A nanobody against the helical face of a bacterial HPt domain

The surface this nanobody covers is a largely helical face of a bacterial HPt domain-containing protein. Leucines, an isoleucine, an alanine and a tryptophan offer nonpolar contact, while glutamates, a serine and a glutamine offer partners for salt bridges or hydrogen bonds. All structures and binding effects described here are computed predictions, not measurements.

Target sequence: MDFKHLANELGVGEDIFIELVDSWINSTGEDIVTLESVRDASDINKAVDYAHKIKGASFQLGFNEIAEVAKSVEIRARSGSIEGLAAALGELRTKRVEIMEFRKNFPTHA

Starting nanobody: QVQLVESGGGLVQPGGSLRLSCVDSRSISGGYLMNWYRQAPGKERELVAALAADVLKYYADSVKGRFTISRDNAKNTVYLQMRDLKPEDTAVYYCNLPIRGLPGGDPWGQGTQVTVSS

Structure prediction before any mutation:
Amino acid sequence: MDFKHLANELGVGEDIFIELVDSWINSTGEDIVTLESVRDASDINKAVDYAHKIKGASFQLGFNEIAEVAKSVEIRARSGSIEGLAAALGELRTKRVEIMEFRKNFPTHA
Amino acid sequence: QVQLVESGGGLVQPGGSLRLSCVDSRSISGGYLMNWYRQAPGKERELVAALAADVLKYYADSVKGRFTISRDNAKNTVYLQMRDLKPEDTAVYYCNLPIRGLPGGDPWGQGTQVTVSS
């Protein structure tokens, strides 16, 4: 994970990018908790909406692996299935922790 | 070609509120990074807020807790809600859409004047 490169790809300074990463950590954490409440197909729109949010936010910051996990949830939910949701949430939680560790170790001032 | 139009500036007393709008007439701003900058007389242009993917937000320390950025995708509009305005908020405010690879480069708005004066 190279936050300097990703900031450059987004066209912002590293300080701005780091604030966006902090926002992603908070937003994705809340969205994961919401998705954990999804029990069955009666909650399918929740699965679609929140997977879509994680996918869009992750893609914007260049977290492509994370975006692909969320995309797979969104696609299955749009077809009426929450199969694989629990496994995907586990993967999202793990990747979120990895982003948090990169953020924690990233220098913010010269 | 992207066309960004700012509006909502004006003269307001300290403690007052204004809401700035940035309209993208070609509807290309959805999901892209949208920035609000300001430039006061004799100062460098500074980033005050940014919105990415409709949910990821940045605020400069000088405006945190007072300014809120948001988007209405149905109207292709990004808003900057400014509350508890102070004289040091006096500036021309610009919106900007840093889109790589689009014709015309990084699009900028024309700016809207905000004046906070007793």

Numbering is sequential along each chain, not by antibody convention. At the start, the binder's CDR2 loop sets Ala52 against target Gln60, Ala53 against Ala57, Leu56 among Ser23, Trp24, Ala57 and Leu61, and Tyr58 on Ile16 and Glu19. Binder Lys57 makes a backbone hydrogen bond to target Ser23. From the framework, Leu47 meets target Ile16 and Lys64 pairs with Glu19. Leu33 in CDR1 rests on target Leu10, and Arg100 in CDR3 engages target Asn8 and Glu9. Each candidate is made from the best design so far, called the parent.

1. The binder with K57T is a stronger predicted hit than the parent. Threonine keeps the hydrogen bond that lysine makes from this CDR2 position to target Ser23, as a backbone bond needs no particular side chain. The contacts do not explain the gain. K57T is carried forward.

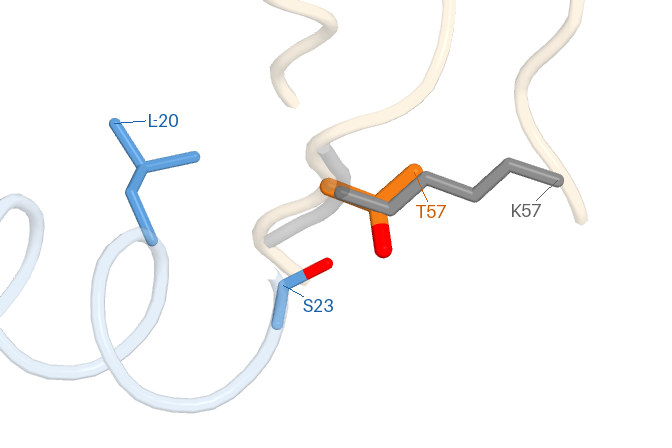
K57T near target Leu20 and Ser23, with the old side chain gray, the new one orange and target residues blue. These views use one predicted model apiece and draw its polar contacts as dashes; only those that persist from model to model count as bonds in the text.

2. The Y58L change is predicted to compromise affinity for the target. In CDR2, tyrosine lies against target Ile16 and Glu19, whereas leucine reaches only Glu19. Binder Lys64 also loses its salt bridge to Glu19, although binder Leu33 gains packing on target Leu10. The broad ring appears to cover this stretch of helix better, and Tyr58 stays.

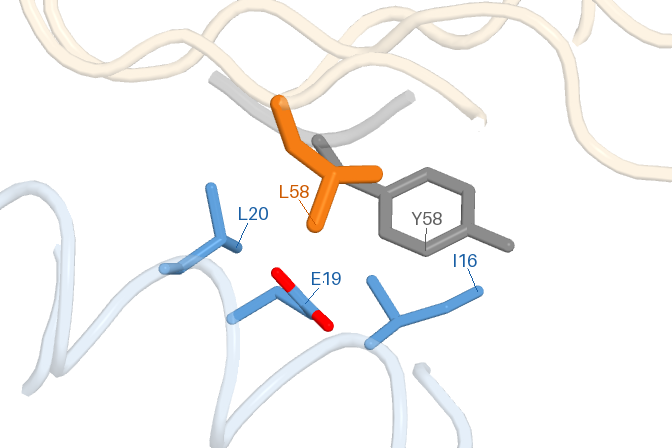
Y58L beside target Ile16, Glu19 and Leu20.

3. In models of the complex, the candidate with V55P and Y59R binds far less favorably than the parent. In the parent's CDR2, Val55 rests on target Lys53 and Tyr59 grazes Glu19. The candidate cannot be placed reliably, so its contacts are unknown. Proline may distort the loop, but either change could be responsible, and neither is kept.

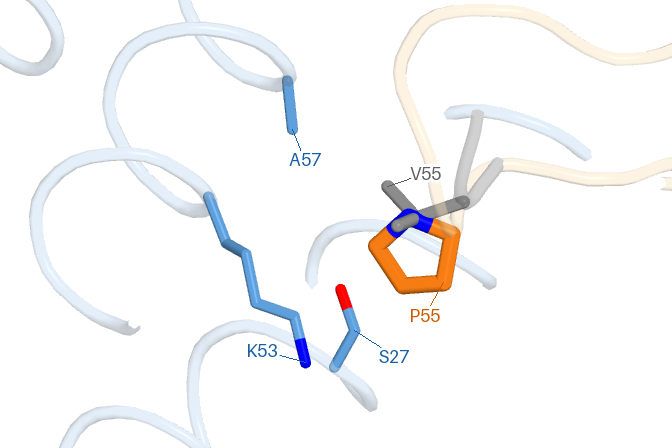
V55P with target Ser27, Lys53 and Ala57.

4. If L33Y and A52K are made, binding is likely to be much poorer. Binder Leu33 only brushes target Leu10 and Val12 in the parent, and Ala52 lies against Gln60. No dependable arrangement emerges for the candidate. A bulky ring and a charge may each be hard to accommodate near this nonpolar surface. The parent stands.

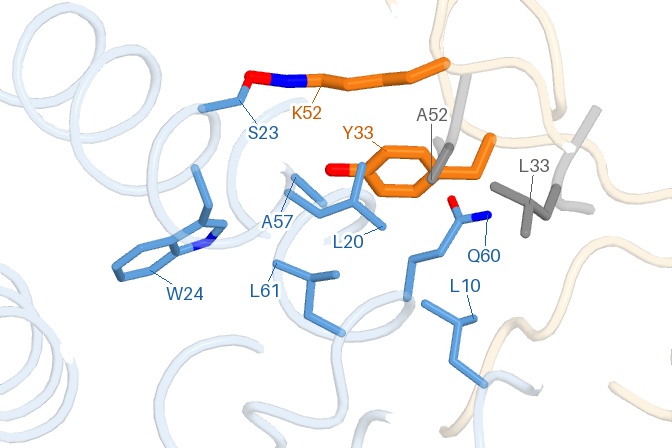
L33Y and A52K among target residues including Leu10, Leu20, Gln60 and Leu61.

5. When L56F is introduced, the modelled complex is far weaker. Binder Leu56 nestles among target Ser23, Trp24, Ala57 and Leu61, but with phenylalanine the nanobody finds no convincing position. Both side chains are hydrophobic, which suggests that size and shape matter here and that the rigid ring fits badly. Leu56 is retained.

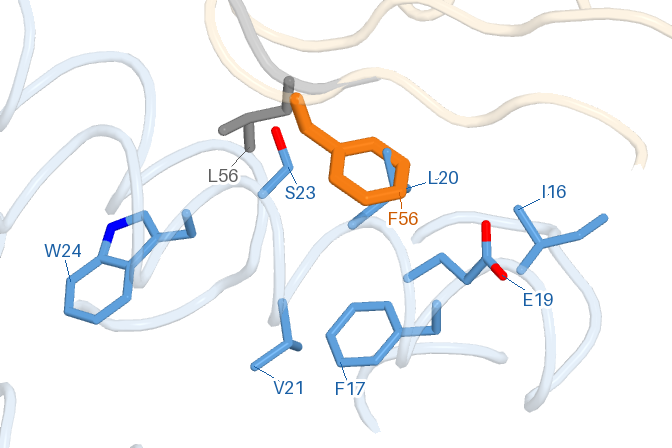
L56F, with the variant laid onto the parent's pose, near target residues including Leu20, Ser23 and Trp24.

6. The binder with L33F and Y58H is a far weaker predicted hit than the parent. Its placement is too uncertain to show what becomes of Leu33's light touch on target Leu10 and Val12, or Tyr58's packing on Ile16 and Glu19. Histidine offers less nonpolar surface than tyrosine, and phenylalanine may crowd CDR1, but their effects cannot be separated. Both are dropped.

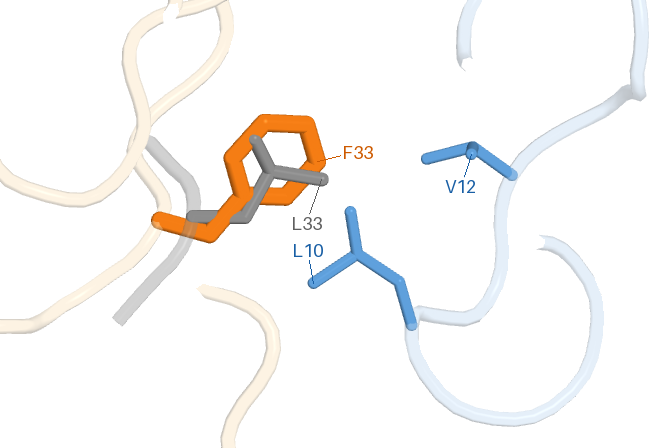
L33F, with the variant laid onto the parent's pose, beside target Leu10 and Val12.

7. The L33R change severely compromises predicted affinity. Leucine sits at the edge of contact with target Leu10 and Val12, and arginine leaves the complex without a well-defined geometry. Those hydrocarbon side chains offer a charge no partner, which may be why so lightly engaged a position is so sensitive. The parent is kept.

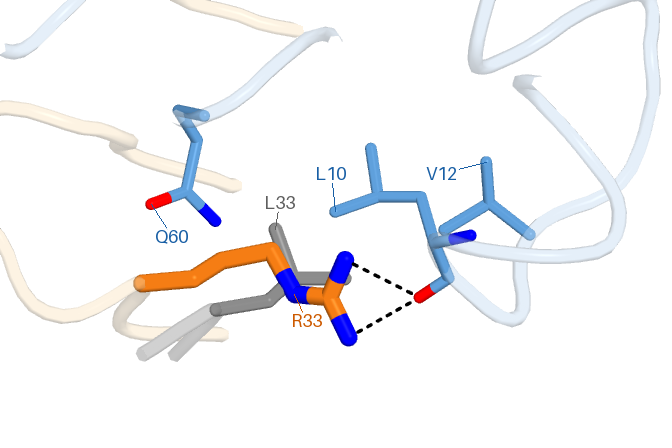
L33R with target Leu10, Val12 and Gln60.

8. In the computed complex, the T57L candidate binds much less favorably than the parent. Binder Thr57 makes its backbone hydrogen bond to target Ser23, while the leucine version cannot be positioned with confidence. Lysine and threonine both support that bond, so a polar side chain may suit this part of CDR2, though the contacts do not show why. Thr57 stays.

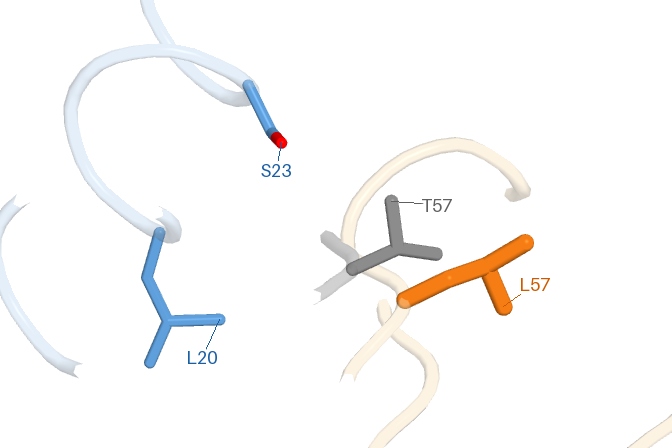
T57L beside target Leu20 and Ser23.

9. If M34R and A52L are made, binding is likely to be better. Alanine at binder position 52 reaches only target Gln60, whereas leucine adds Leu10 and Leu20. Position 34 in CDR1 has no lasting target contact as either methionine or arginine. The added hydrophobic packing is a plausible source of the gain, although neither change is tested alone. Both pass into the new parent.

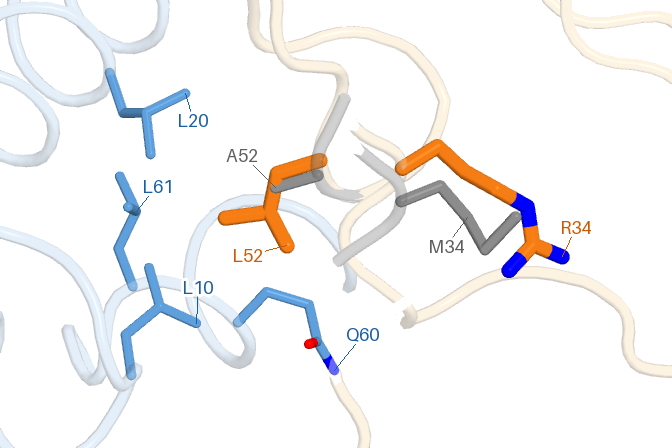
A52L and M34R with target Leu10, Leu20, Gln60 and Leu61.

10. When V55G and Y59N are introduced, the predicted complex is much weaker. The parent's Val55 leans on target Lys53 and its Tyr59 skims Glu19, but the candidate has no trustworthy placement. Glycine removes the packing side chain and may loosen CDR2. As in candidate 3, the two positions change together, so the cause is unresolved. Neither change is kept.

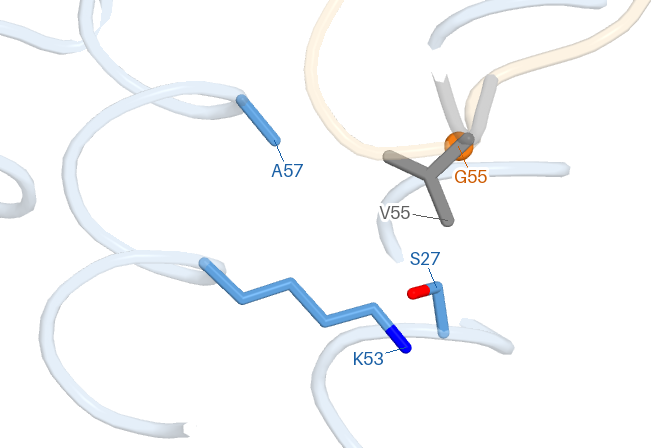
V55G, with the variant laid onto the parent's pose, near target Ser27, Lys53 and Ala57.

11. The binder with L33M and L102R is a stronger predicted hit than the parent. Leu33 only grazes target Val12, whereas methionine packs against it. A flexible, uncharged chain may reach this nonpolar spot without the bulk of a ring or the charge of arginine. Position 102 in CDR3 holds no stable contact before or after, though an indirect contribution remains possible. Both changes are carried forward.

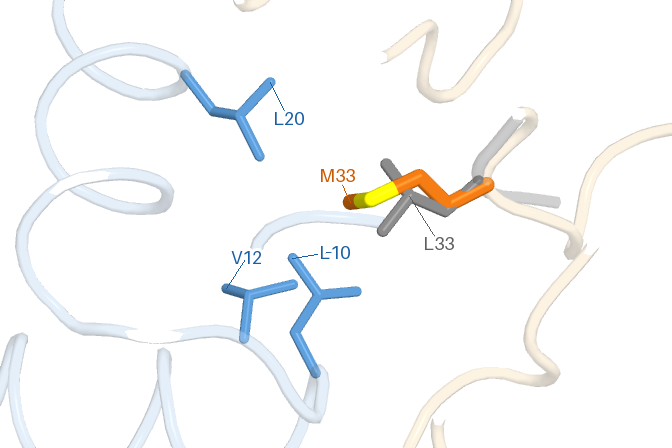
L33M beside target Leu10, Val12 and Leu20.

12. The G30D and D106N changes are predicted to leave affinity about where it is. One adds a negative charge to CDR1 and the other removes one from CDR3. Neither position engages the target consistently in either form, which fits the lack of effect. The parent is retained.

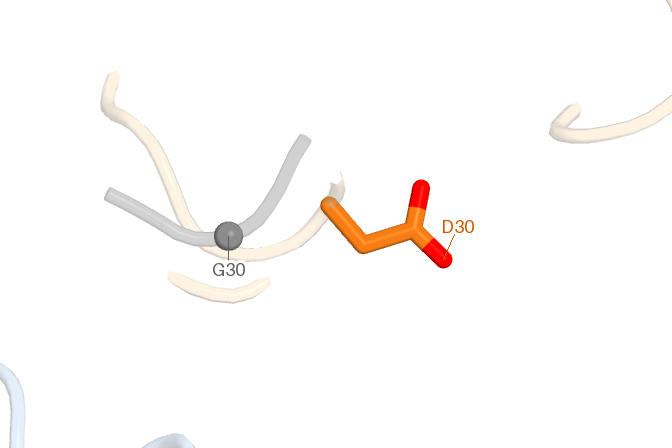
G30D, with no target residue close enough to be drawn.

13. In models of the complex, the G101H candidate binds about as favorably as the parent. Gly101 in CDR3 lightly touches target Glu9, Leu10 and Gly11, while histidine makes no persistent contact. Those glancing contacts seem to contribute little, and the change is not adopted.

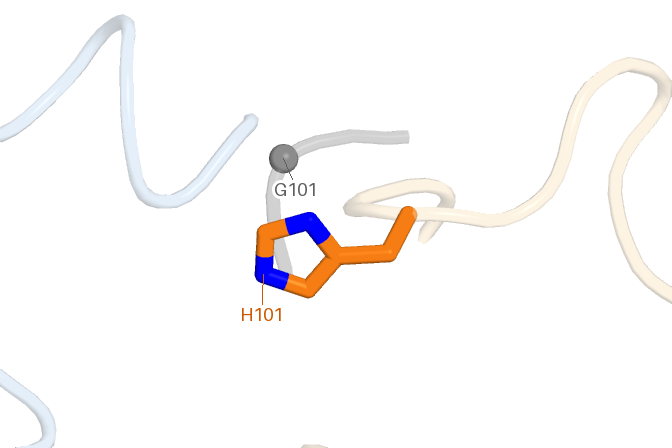
G101H, with the parent laid onto the new pose and no target residue close enough to be drawn.

14. If D106N is made alone, binding is likely to be comparable to the parent's. Neither the acid nor the amide holds on to the target from this CDR3 position, so its charge appears unimportant, in agreement with candidate 12. Asp106 stays.

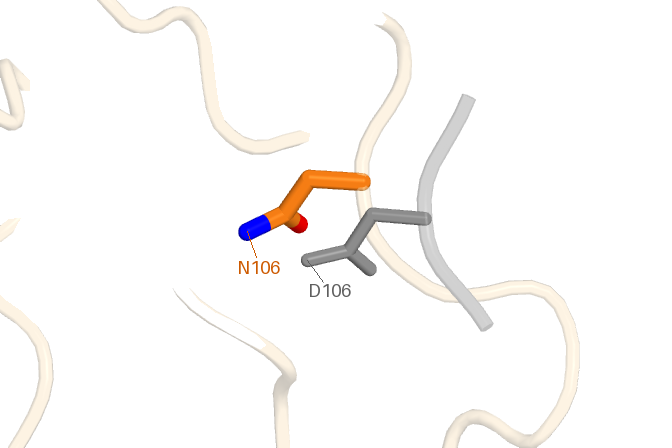
D106N, with no target residue near enough to show.

15. When G30D and G104E are introduced, the modelled complex is essentially no different in strength. These CDR1 and CDR3 positions lack regular target contact both as glycines and as acids, and the new carboxylates probably remain in water. The parent is unchanged.

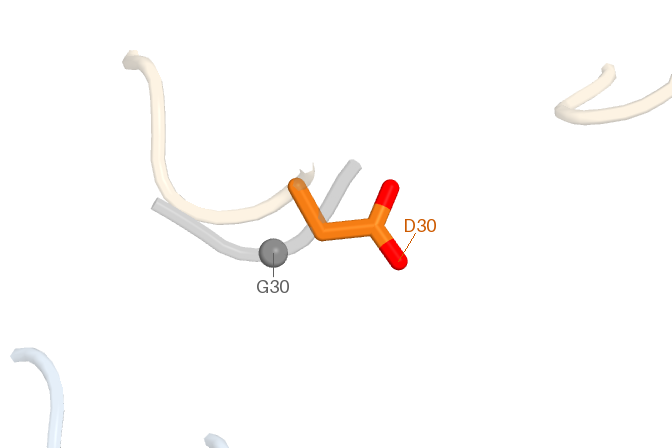
G30D, with no target residue within drawing range.

16. The binder with L52F and G101A is a far weaker predicted hit than the parent. By now binder Leu52 fits among target Leu10, Leu20, Gln60 and Leu61, while Gly101 skirts Glu9, Leu10 and Gly11. The candidate yields no reliable complex. A ring may overfill the space around position 52, but G101A could share the blame. Both are discarded.

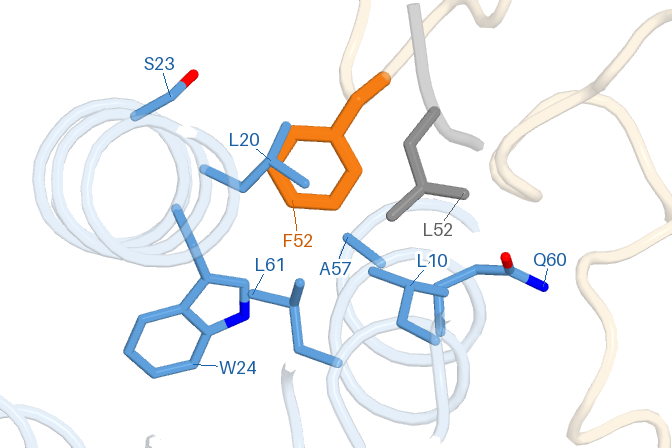
L52F among target residues including Leu10, Leu20, Gln60 and Leu61.

17. The I99R change spares predicted affinity without improving it. Neither isoleucine nor arginine keeps contact with the target from this CDR3 position. The neighbouring binder Arg100 gains a hydrogen bond to target Gln60, perhaps worth little because such bonds compete with water. The parent stands.

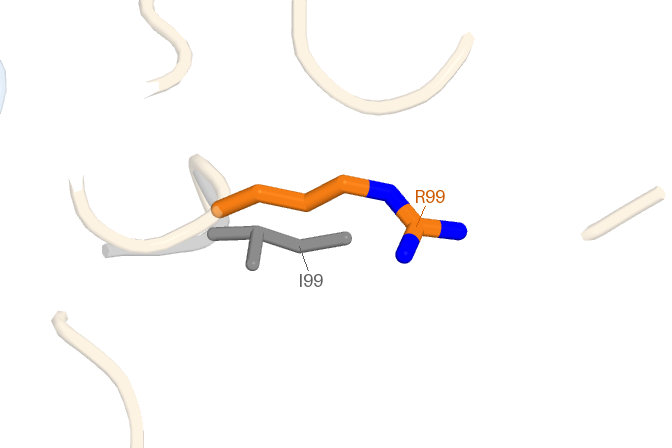
I99R, with no target residue close enough to appear.

18. In the computed complex, the candidate with L52I and G105D binds far less favorably than the parent. Isoleucine keeps target Leu20 and Gln60 but loses Leu10 and Leu61. Backbone hydrogen bonds from binder Thr57 to target Ser23 and from binder Tyr59 to target Glu19 also disappear. Position 105 in CDR3 has no sustained contact either way. Branching closer to the backbone at 52 may unsettle CDR2, although that change is not isolated. Neither is kept.

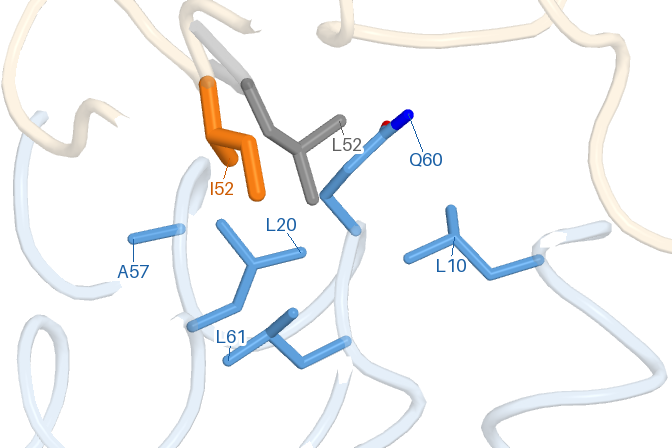
L52I with target Leu10, Leu20, Ala57, Gln60 and Leu61.

19. If G101L is made, binding is likely to be poorer. The binder gives up glycine's faint contacts with target Glu9, Leu10 and Gly11, and leucine forms no steady ones in return. Histidine loses the same contacts without penalty, so they do not explain this result. Gly101 stays.

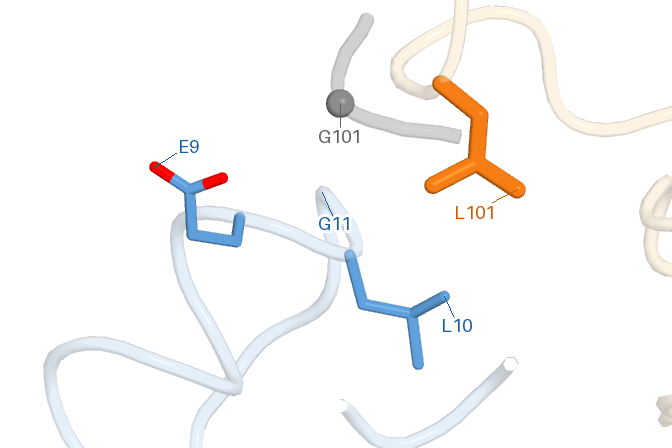
G101L near target Glu9, Leu10 and Gly11.

The best design overall is candidate 11, which carries L33M, M34R, A52L, K57T and L102R. Its predicted binding is far better than that of the starting nanobody, and its interface is modelled with moderate confidence.

Final nanobody: QVQLVESGGGLVQPGGSLRLSCVDSRSISGGYMRNWYRQAPGKERELVAALLADVLTYYADSVKGRFTISRDNAKNTVYLQMRDLKPEDTAVYYCNLPIRGRPGGDPWGQGTQVTVSS

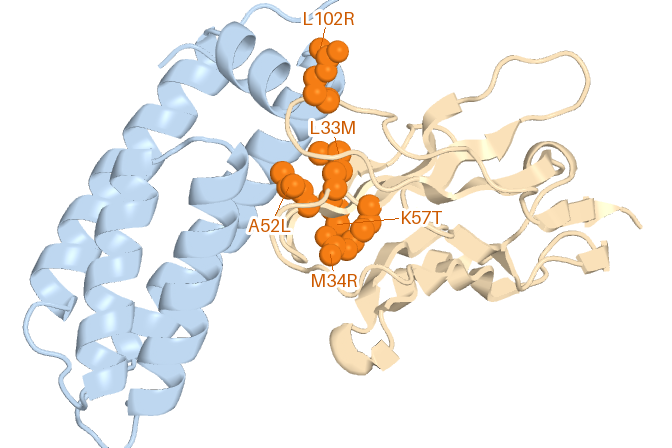
The whole final complex, with the target pale blue, the binder pale orange and side chains that differ from the start as orange spheres.

The predictions favor a binder whose CDR2 carries the interface through closely fitted nonpolar side chains. Leucine suits position 52, against target Leu10, Leu20, Gln60 and Leu61, and position 56, against Ser23, Trp24, Ala57 and Leu61. Around them, binder Ala53 meets target Ala57 and Gln60, Val55 meets Lys53, and the Tyr58 ring spans Ile16 and Glu19. Threonine is the preferred residue among those tried at 57, and backbone hydrogen bonds tie binder positions 57 and 59 to target Ser23 and Glu19.

Outside CDR2, the favored design sets a flexible, nonpolar Met33 on target Val12, Leu47 on Ile16 and Lys64 in a salt bridge with Glu19. Its Arg100 lies on target Leu10 and hydrogen-bonds to the backbone of Gln60.

The predictions disfavor arginine at binder position 33, phenylalanine at 56, and leucine at 57, 58 or 101. On the less certain evidence of paired changes, they also argue against rings at 33, against lysine, phenylalanine or isoleucine at 52, and against replacing Val55 and Tyr59 together. The charge changes tried at 30, 99, 104 and 106 make little computed difference. This surface appears to reward hydrophobic side chains only where their shape fits.